Biochemist: A histidine flanked by leucines marks a helical site on our target, a DUF721 domain-containing protein. The binder is a nanobody, numbered sequentially along its chain.

The target sequence is: MAKRPNLRDMGDVMQQITGHLKDRPGFHLAACNQALHQLLGEGNHAGIRKVHLRDNTLVLYLKSDALRHELSMQKTHLLVAINESLDGVMTLEGVELK

The starting nanobody is: QVQLQESGGGLVQAGGSLRLSCAASEHISGIRIVGWFRQAPGKEREFVAAIRVSSGRTYYADSVKGRFTISRDNAKRTQYLQMSSLKPEDTAVYYCAANKGSGGIFLLSDADYWGQGTQVTVSS

Predicted starting complex, target first:
């Protein structure tokens, strides 16, 4: 049975609207911060003083040496986990801890 | 009170292998990540490896990747750490840990349950 053509369904419309938002300044940074919040949870996310996105490198400024040390031991896994949460939005090439 | 119990530690020569086990004293509902941390003399406790209970996805500290393998037997509620190509710097007390909360990465501060530790000593 051939699929009947139709006006763009709501899924396609939402994808186009989301695509436009993805081009706005700051959208990528907001997505990164949301990914960090989901991955770290409220308590550990509160240990991040500031987040900065430089090109495709996410820079985290951390409030404590203990948190910085822990994340430094898992930098590769942190990057992979963040990118999984960013699927369809962007792809980071690196994470820096400061 | 739920307790995690490690076993399998000991003395082993450099280049050797050792398998650690960790079992819970009773079922813990809602466990999402289980894993291992270690503490060498004079150092802070540090992440070694973790496995996500639902997916089986594994994560490793960069210092052990390729040499250590974490696995889980869901029926026995037991996780294992297979350590190979051991080096003197792997000498530490190894702690089993479990987390009910975050699903992304396993940080020291996230652990809800800890074991009492098992000593691993790697001689040259």
């Amino acid at each position: 049975m051939a699929k009947r053509p139709n006006l763009r369904d709501m899924g396609d419309v939402m994808q186009q609207i989301t695509g436009h938002l993805k081009d706005r300044p700051g959208f990528h940074l907001a997505a990164c911060n949301q990914a960090l919040h989901q991955l770290l949870g409220e308590g550990n996310h509160a240990g991040i003083r500031k987040v900065h996105l430089r090109d495709n490198t996410l820079v985290l400024y951390l409030k404590s040496d203990a948190l910085r040390h822990e994340l430094s031991m898992q930098k590769t896994h942190l990057l992979v986990a963040i990118n999984e949460s960013l699927d369809g939005v962007m792809t980071l090439e690196g994470v820096e801890l400061k | 009170q739920v307790q995690l119990q490690e076993s399998g530690g000991g003395l082993v020569q450099a280049g050797g292998s050792l398998r650690l086990s960790c079992a819970a004293s009773e079922h813990i509902s809602g466990i999402r990540i289980v894993g291992w941390f270690r503490q060498a003399p004079g150092k802070e406790r540090e992440f070694v490896a973790a496995i996500r209970v639902s997916s089986g996805r594994t994560y490793y500290a960069d210092s052990v990747k390729g040499r250590f393998t974490i696995s889980r037997d869901n029926a026995k509620r037991t996780q294992y750490l297979q350590m190979s190509s051991l080096k003197p710097e792997d000498t530490a007390v190894y702690y089993c840990a479990a987390n009910k909360g975050s699903g992304g990465i396993f940080l020291l501060s996230d652990a809800d349950y800890w074991g009492q530790g098992t000593q691993v000593t790697v001689s040259s």

How do they meet?

Structural biologist: Every structure and outcome here is computed, with nothing measured at the bench. The binder's CDR3 loop lies against target Asn44, Glu70, Leu71, Gln74 and Leu78, while CDR2 reaches target His77 and Glu84.

Biochemist: Trial 1 edits the binder with Arg57Asn/Gly104Ile/Leu107His/Leu108Lys. What happens?

Structural biologist: Arg57 forms a salt bridge with target Glu84, and Gly104 grazes target Leu39 and Ala81. Leu107 rests against target Asn44, Glu70 and Leu71, and Leu108's backbone hydrogen-bonds to that glutamate. The variant ranks lower than the start, with no reliable pose to show why.

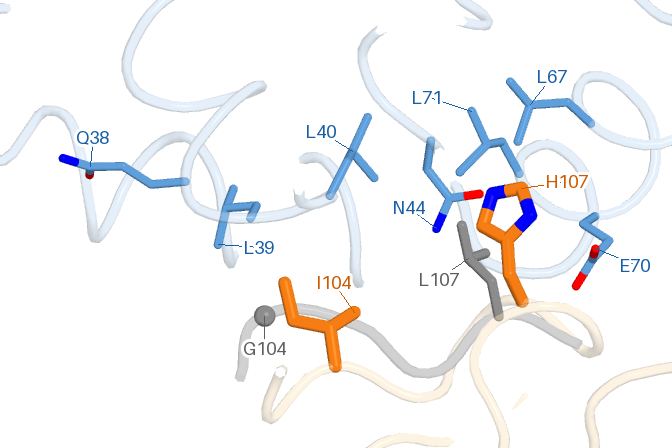
Leu107His/Gly104Ile overlaid on the earlier pose near target Leu39, Asn44 and Glu70, with old side chains gray, new ones orange and target residues blue. In every panel, a dashed line is a polar contact in that particular model; the discussion ignores those that don't recur across predictions.

Biochemist: What about Tyr59Trp in trial 2?

Structural biologist: Tyr59, in CDR2, lies against target His77. Predicted affinity increases, and the edit is kept. Tryptophan retains that contact and adds packing and a hydrogen bond with target Gln74, probably because its larger ring spans both residues and offers an NH donor. Binder Phe47, Gly104 and Ile105 gain contacts with target Met73, His77 and Gln74 respectively, while binder Asp62 loses its hydrogen bond to target Thr76.

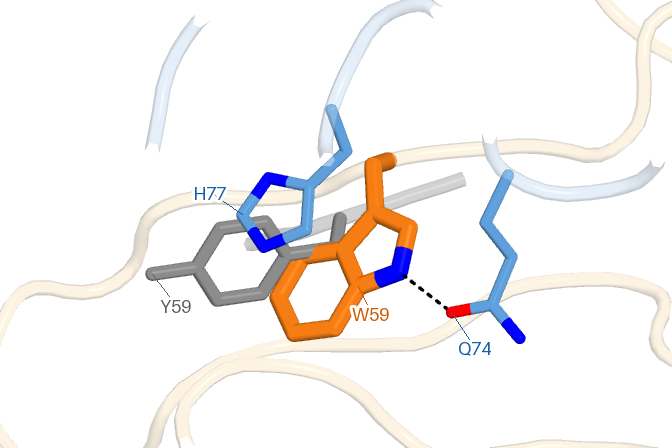
Tyr59Trp beside target Gln74 and His77.

Biochemist: Trial 3 is Gly103Ser/Ile105Val, in CDR3.

Structural biologist: Gly103 brushes target Gln38 and Leu39, and Ile105 meets target Gln74 and Leu78. The pair ranks higher and joins the best design so far. Ser103 lightly touches target Leu39 and Leu40, and Val105 settles against that same Leu39. The shorter side chain may seat the loop better, though neither edit is isolated.

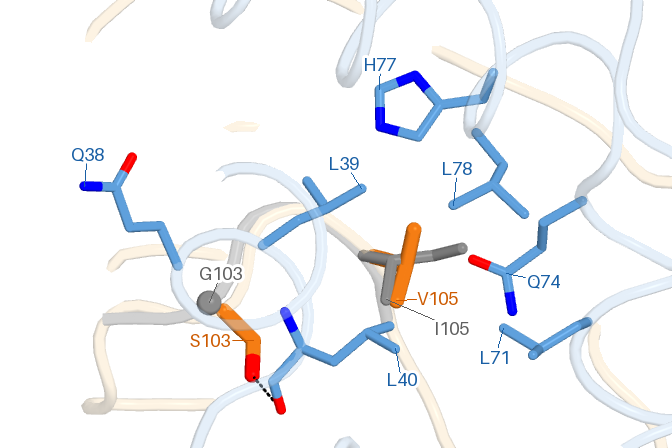
Gly103Ser/Ile105Val among target Leu39, Leu40, Gln74 and Leu78.

Biochemist: And trial 4, Arg52Leu/Asn99Ala/Ser102Thr/Gly104Phe?

Structural biologist: Arg52 and Asn99 have no lasting target contact, and Ser102 skims target Gln38. Gly104's backbone hydrogen-bonds to target His77 and the backbone of target Leu39. The modelled interaction gets stronger, so all four carry forward. Phe104 keeps those bonds and lays its ring on that leucine, Thr102 grazes target Gln38 and Leu39, and binder Val105 gains target Leu40. Burying more hydrophobic surface plausibly helps, but this trial cannot apportion the credit.

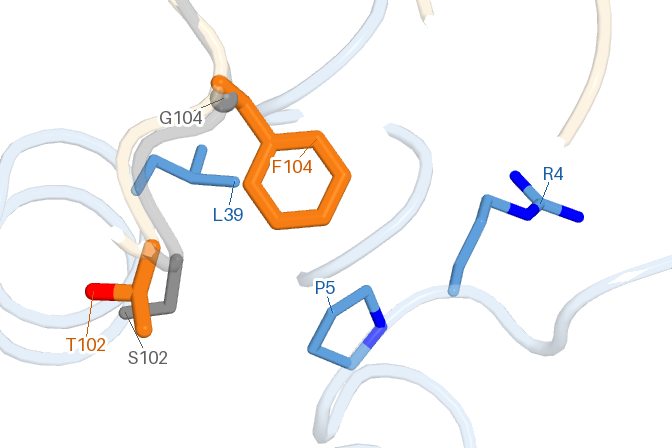
Ser102Thr/Gly104Phe near target Arg4, Pro5 and Leu39.

Biochemist: Trial 5 is Arg57Tyr/Thr102Ile/Phe104Leu/Leu108Arg.

Structural biologist: Arg57 pairs with target Glu84, Thr102 and Phe104 touch target Leu39, and Leu108 now leans on target Glu70 besides bonding to it. This ranks far lower than the best design so far. No trustworthy pose emerges, although tyrosine lacks the charge for a salt bridge.

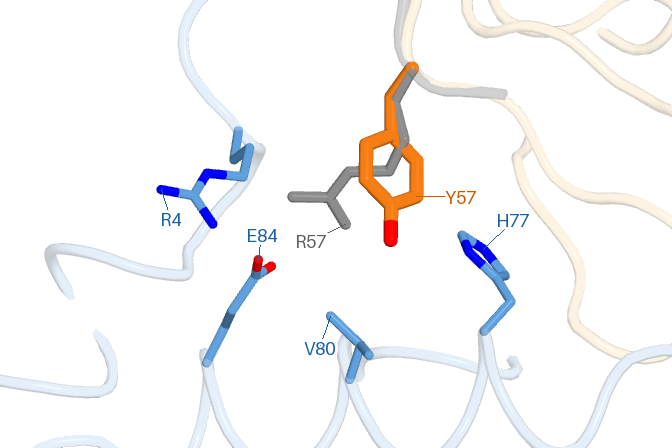
Arg57Tyr overlaid on the earlier pose near target His77, Val80 and Glu84.

Biochemist: How does trial 6, Ser54Lys/Phe104Leu/Phe106Leu/Leu108His, fare?

Structural biologist: Ser54 has no regular partner. Phe104 covers target Leu39, Phe106's backbone bonds to target Gln74, and Leu108 holds target Glu70. Predicted affinity decreases sharply. Yet those contacts persist, and His108 even adds a hydrogen bond to the glutamate, so the contacts do not explain the drop.

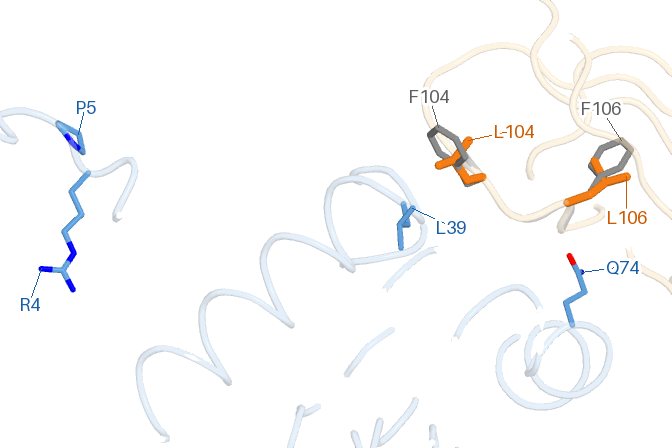
Phe104Leu/Phe106Leu near target Leu39 and Gln74.

Biochemist: Trial 7 brings Arg57Tyr/Ser103Met/Phe104Val/Leu107His.

Structural biologist: Arg57 bridges to target Glu84, Ser103 and Phe104 hydrogen-bond to target Leu39's backbone, and Leu107 sits against target Asn44, Glu70 and Leu71. The variant is predicted to bind much worse. Its placement is uncertain, so lost charge pairing and hydrophobic packing are only possible causes.

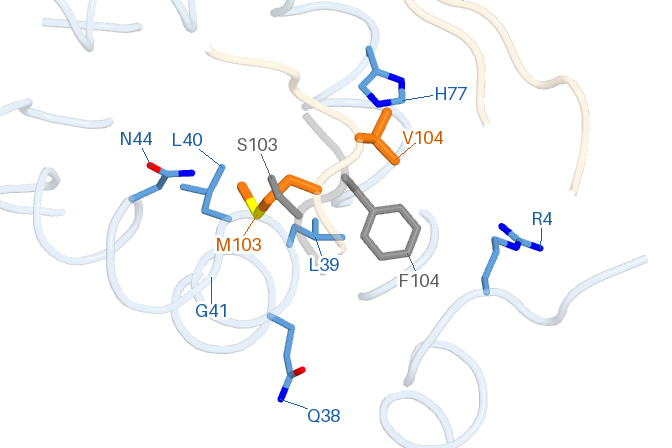
Ser103Met/Phe104Val overlaid on the earlier pose near target Leu39, Leu40 and His77.

Biochemist: What of Arg32Pro/Thr102Val/Ser103Ala/Leu108Tyr in trial 8?

Structural biologist: Arg32, in CDR1, makes no consistent contact. Thr102 brushes target Gln38 and Leu39, Ser103 bonds to the latter's backbone, and Leu108 meets target Glu70. The design ranks far lower and has no dependable pose. Alanine lacks serine's hydroxyl, and proline might distort CDR1.

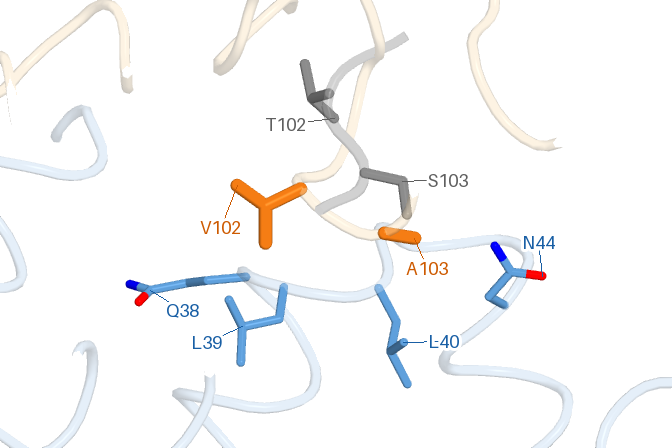
Thr102Val/Ser103Ala beside target Gln38, Leu39 and Leu40.

Biochemist: Trial 9 is Phe104Leu alone.

Structural biologist: Phe104 lies on target Leu39, with backbone bonds to it and to target His77. The modelled interaction gets weaker. Leucine makes the same contacts, so I can only infer that the broad ring covers this surface better. The loss is smaller than in trial 6, suggesting the other edits there also cost something.

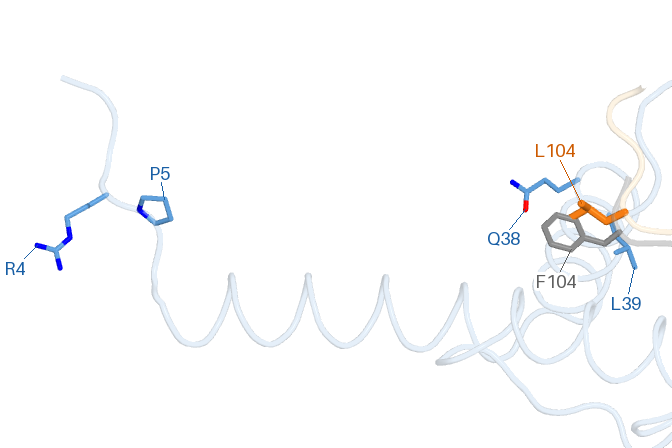
Phe104Leu near target Arg4, Pro5, Gln38 and Leu39.

Biochemist: And Trp59Tyr/Phe104Gly in trial 10?

Structural biologist: Trp59 spans target Gln74 and His77, and Phe104 covers target Leu39. With both starting residues restored, predicted affinity decreases greatly. Tyr59 keeps only the histidine contact, and Gly104 loses its packing and bond with the leucine. Binder Phe47 and Ser103 release target Met73 and Leu39, though binder Asp62 regains target Thr76. Together, the two large rings seem to support neighbouring contacts.

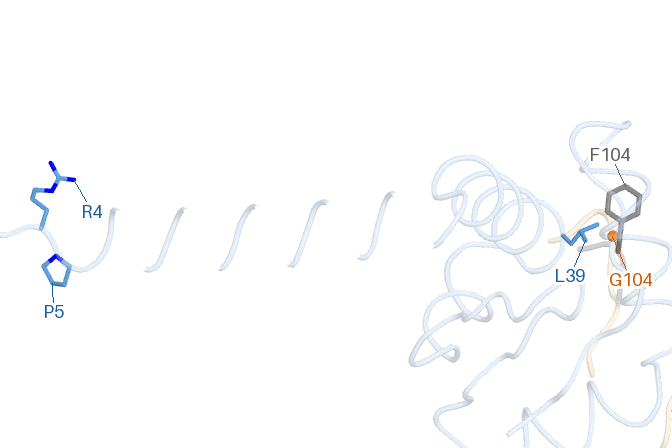
Phe104Gly near target Arg4, Pro5 and Leu39.

Biochemist: Trial 11 is Leu107Tyr/Ser109Tyr.

Structural biologist: Leu107 nestles against target Asn44, Glu70 and Leu71, and Ser109 hydrogen-bonds to that asparagine. The pair is predicted to bind far worse. Two bulky phenols might crowd this corner, but there is no credible pose to check.

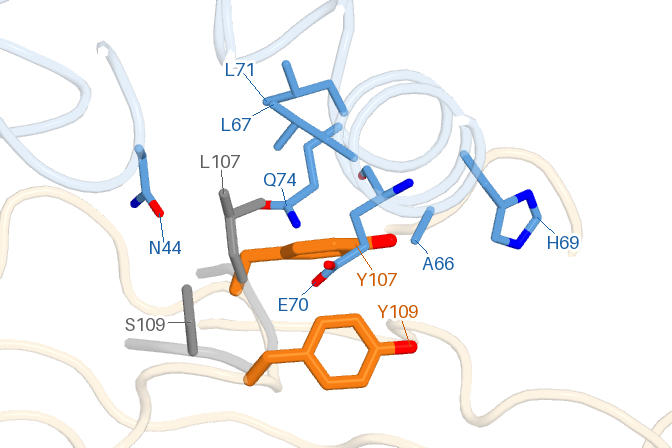
Leu107Tyr/Ser109Tyr overlaid on the earlier pose near target Asn44, Leu67 and Glu70.

Biochemist: What comes of trial 12, Arg32Tyr/Phe104Asn/Phe106Arg/Leu107Pro?

Structural biologist: Arg32 has no stable partner, while Phe104, Phe106 and Leu107 engage target Leu39, Gln74 and the Leu71 patch respectively. The variant ranks much lower and cannot be placed with confidence. Polar replacements for the rings may cost burial, and proline may bend the loop.

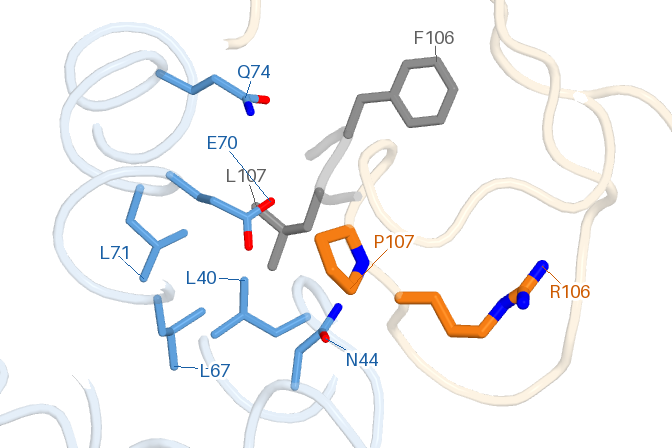
Phe106Arg/Leu107Pro overlaid on the earlier pose near target Glu70, Leu71 and Gln74.

Biochemist: Trial 13 combines Arg57Ser/Trp59Tyr/Phe104Asn/Leu107Ile.

Structural biologist: In order, the old residues touch target Glu84, Gln74 with His77, Leu39, and the Asn44, Glu70 and Leu71 patch. The modelled interaction gets much weaker. Ser57 loses the salt bridge, Tyr59 loses target Gln74, and Ile107 loses target Asn44. Asn104 keeps target Leu39 but drops target His77. These scattered losses probably outweigh new packing by binder Ser103 and Val105.

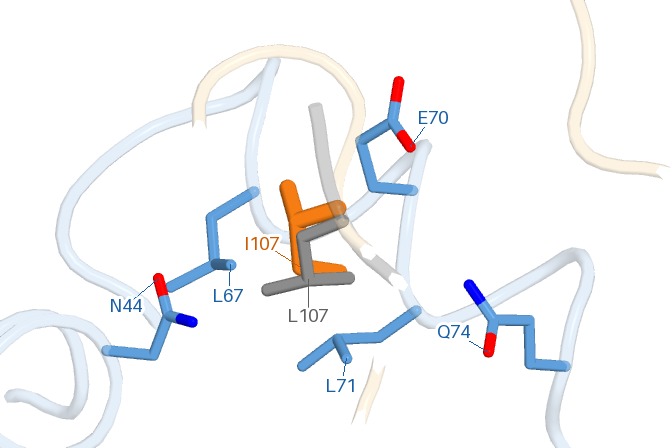
Leu107Ile among target Asn44, Glu70 and Leu71.

Biochemist: And trial 14, Val105Thr/Leu108Trp?

Structural biologist: Val105 rests on target Leu40, and Leu108 on target Glu70. Predicted affinity decreases steeply, even though Thr105 adds target Leu39 and Trp108 adds a hydrogen bond to the glutamate. The contacts leave this unexplained. Burying a hydroxyl among leucines could be costly, as could tryptophan's bulk.

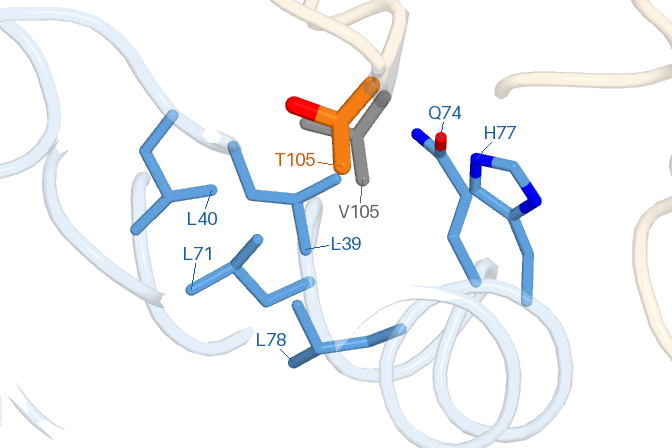
Val105Thr among target Leu39, Leu40, Leu71 and Leu78.

Biochemist: Trial 15 is Ser54Trp/Phe106Ser/Leu108Lys/Ser109Gln.

Structural biologist: Ser54 has no persistent contact, while the other three hydrogen-bond to target Gln74, Glu70 and Asn44 respectively. This ranks far lower. The pose is too uncertain to single out an edit.

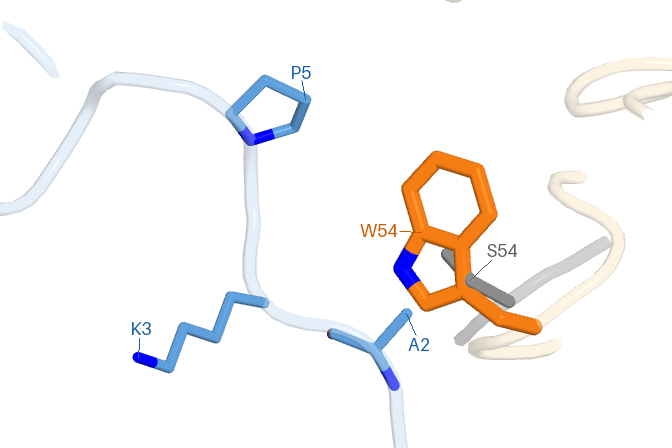
Ser54Trp overlaid on the earlier pose near target Ala2, Lys3 and Pro5.

Biochemist: What does Leu107Phe do in trial 16?

Structural biologist: Leu107 touches target Asn44, Glu70 and Leu71. Predicted affinity is about unchanged, so leucine stays. Phenylalanine keeps those partners and also reaches target Leu40 and Leu67. Apparently there is room for a ring, but little to gain from it.

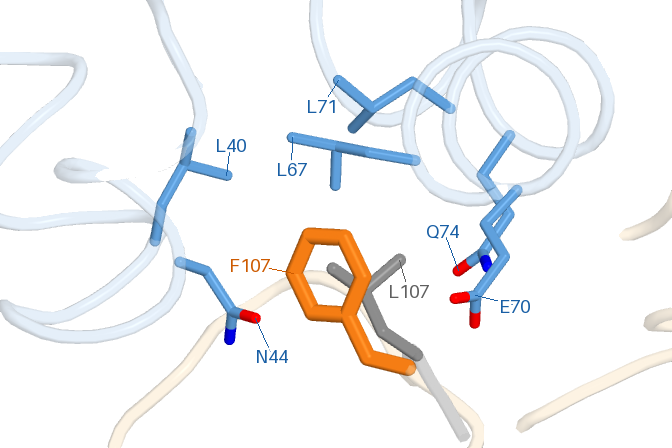
Leu107Phe among target Leu40, Asn44, Leu67, Glu70 and Leu71.

Biochemist: And Leu107Ala in trial 17?

Structural biologist: Leu107 again starts against target Asn44, Glu70 and Leu71. The variant is predicted to bind far worse. Alanine only grazes target Asn44, Glu70 and Gln74, so its methyl group is probably too small to fill the space.

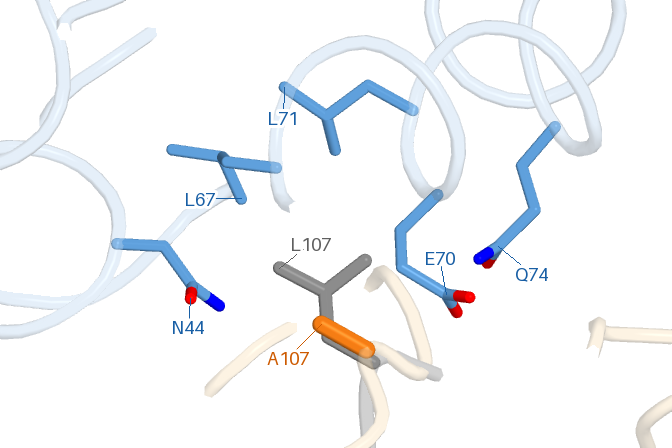
Leu107Ala near target Asn44, Glu70, Leu71 and Gln74.

Biochemist: Which design is best overall?

Structural biologist: The one from trial 4, carrying Arg52Leu/Tyr59Trp/Asn99Ala/Ser102Thr/Gly103Ser/Gly104Phe/Ile105Val. It ranks far higher than the start, and its interface is predicted with moderate confidence.

Its sequence is: QVQLQESGGGLVQAGGSLRLSCAASEHISGIRIVGWFRQAPGKEREFVAAILVSSGRTWYADSVKGRFTISRDNAKRTQYLQMSSLKPEDTAVYYCAAAKGTSFVFLLSDADYWGQGTQVTVSS

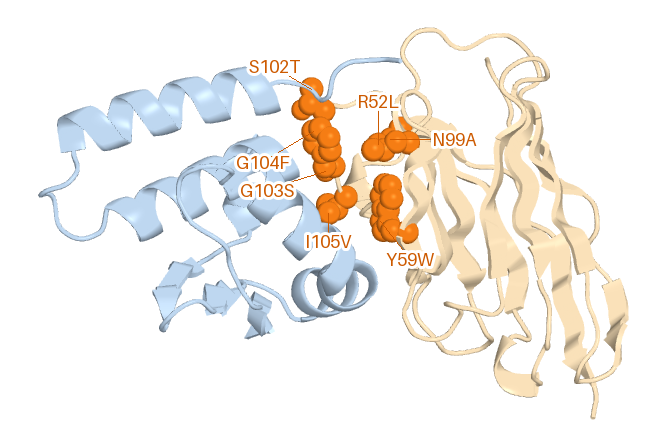
The whole final complex, with the target pale blue, the binder pale orange and side chains that differ from the start as orange spheres.

Biochemist: So what does this target want from a binder?

Structural biologist: The predictions favor substantial hydrophobic side chains on a CDR3 whose backbone hydrogen-bonds to target Leu39, Glu70, Gln74 and His77. Single edits give the clearest preferences. Binder position 59 favors tryptophan over tyrosine against target Gln74 and His77, and position 104 favors phenylalanine over leucine on target Leu39. Position 107 takes leucine or phenylalanine beside target Leu71.

The case for binder Arg57 opposite target Glu84, small hydrogen-bonding Ser103 and Ser109, and hydrophobic Val105, Phe106 and Leu108 is less certain, since they change only in combinations. The predictions argue against shrinking position 107 to alanine, replacing several of these contact residues at once, or assuming that extra contacts make a better design.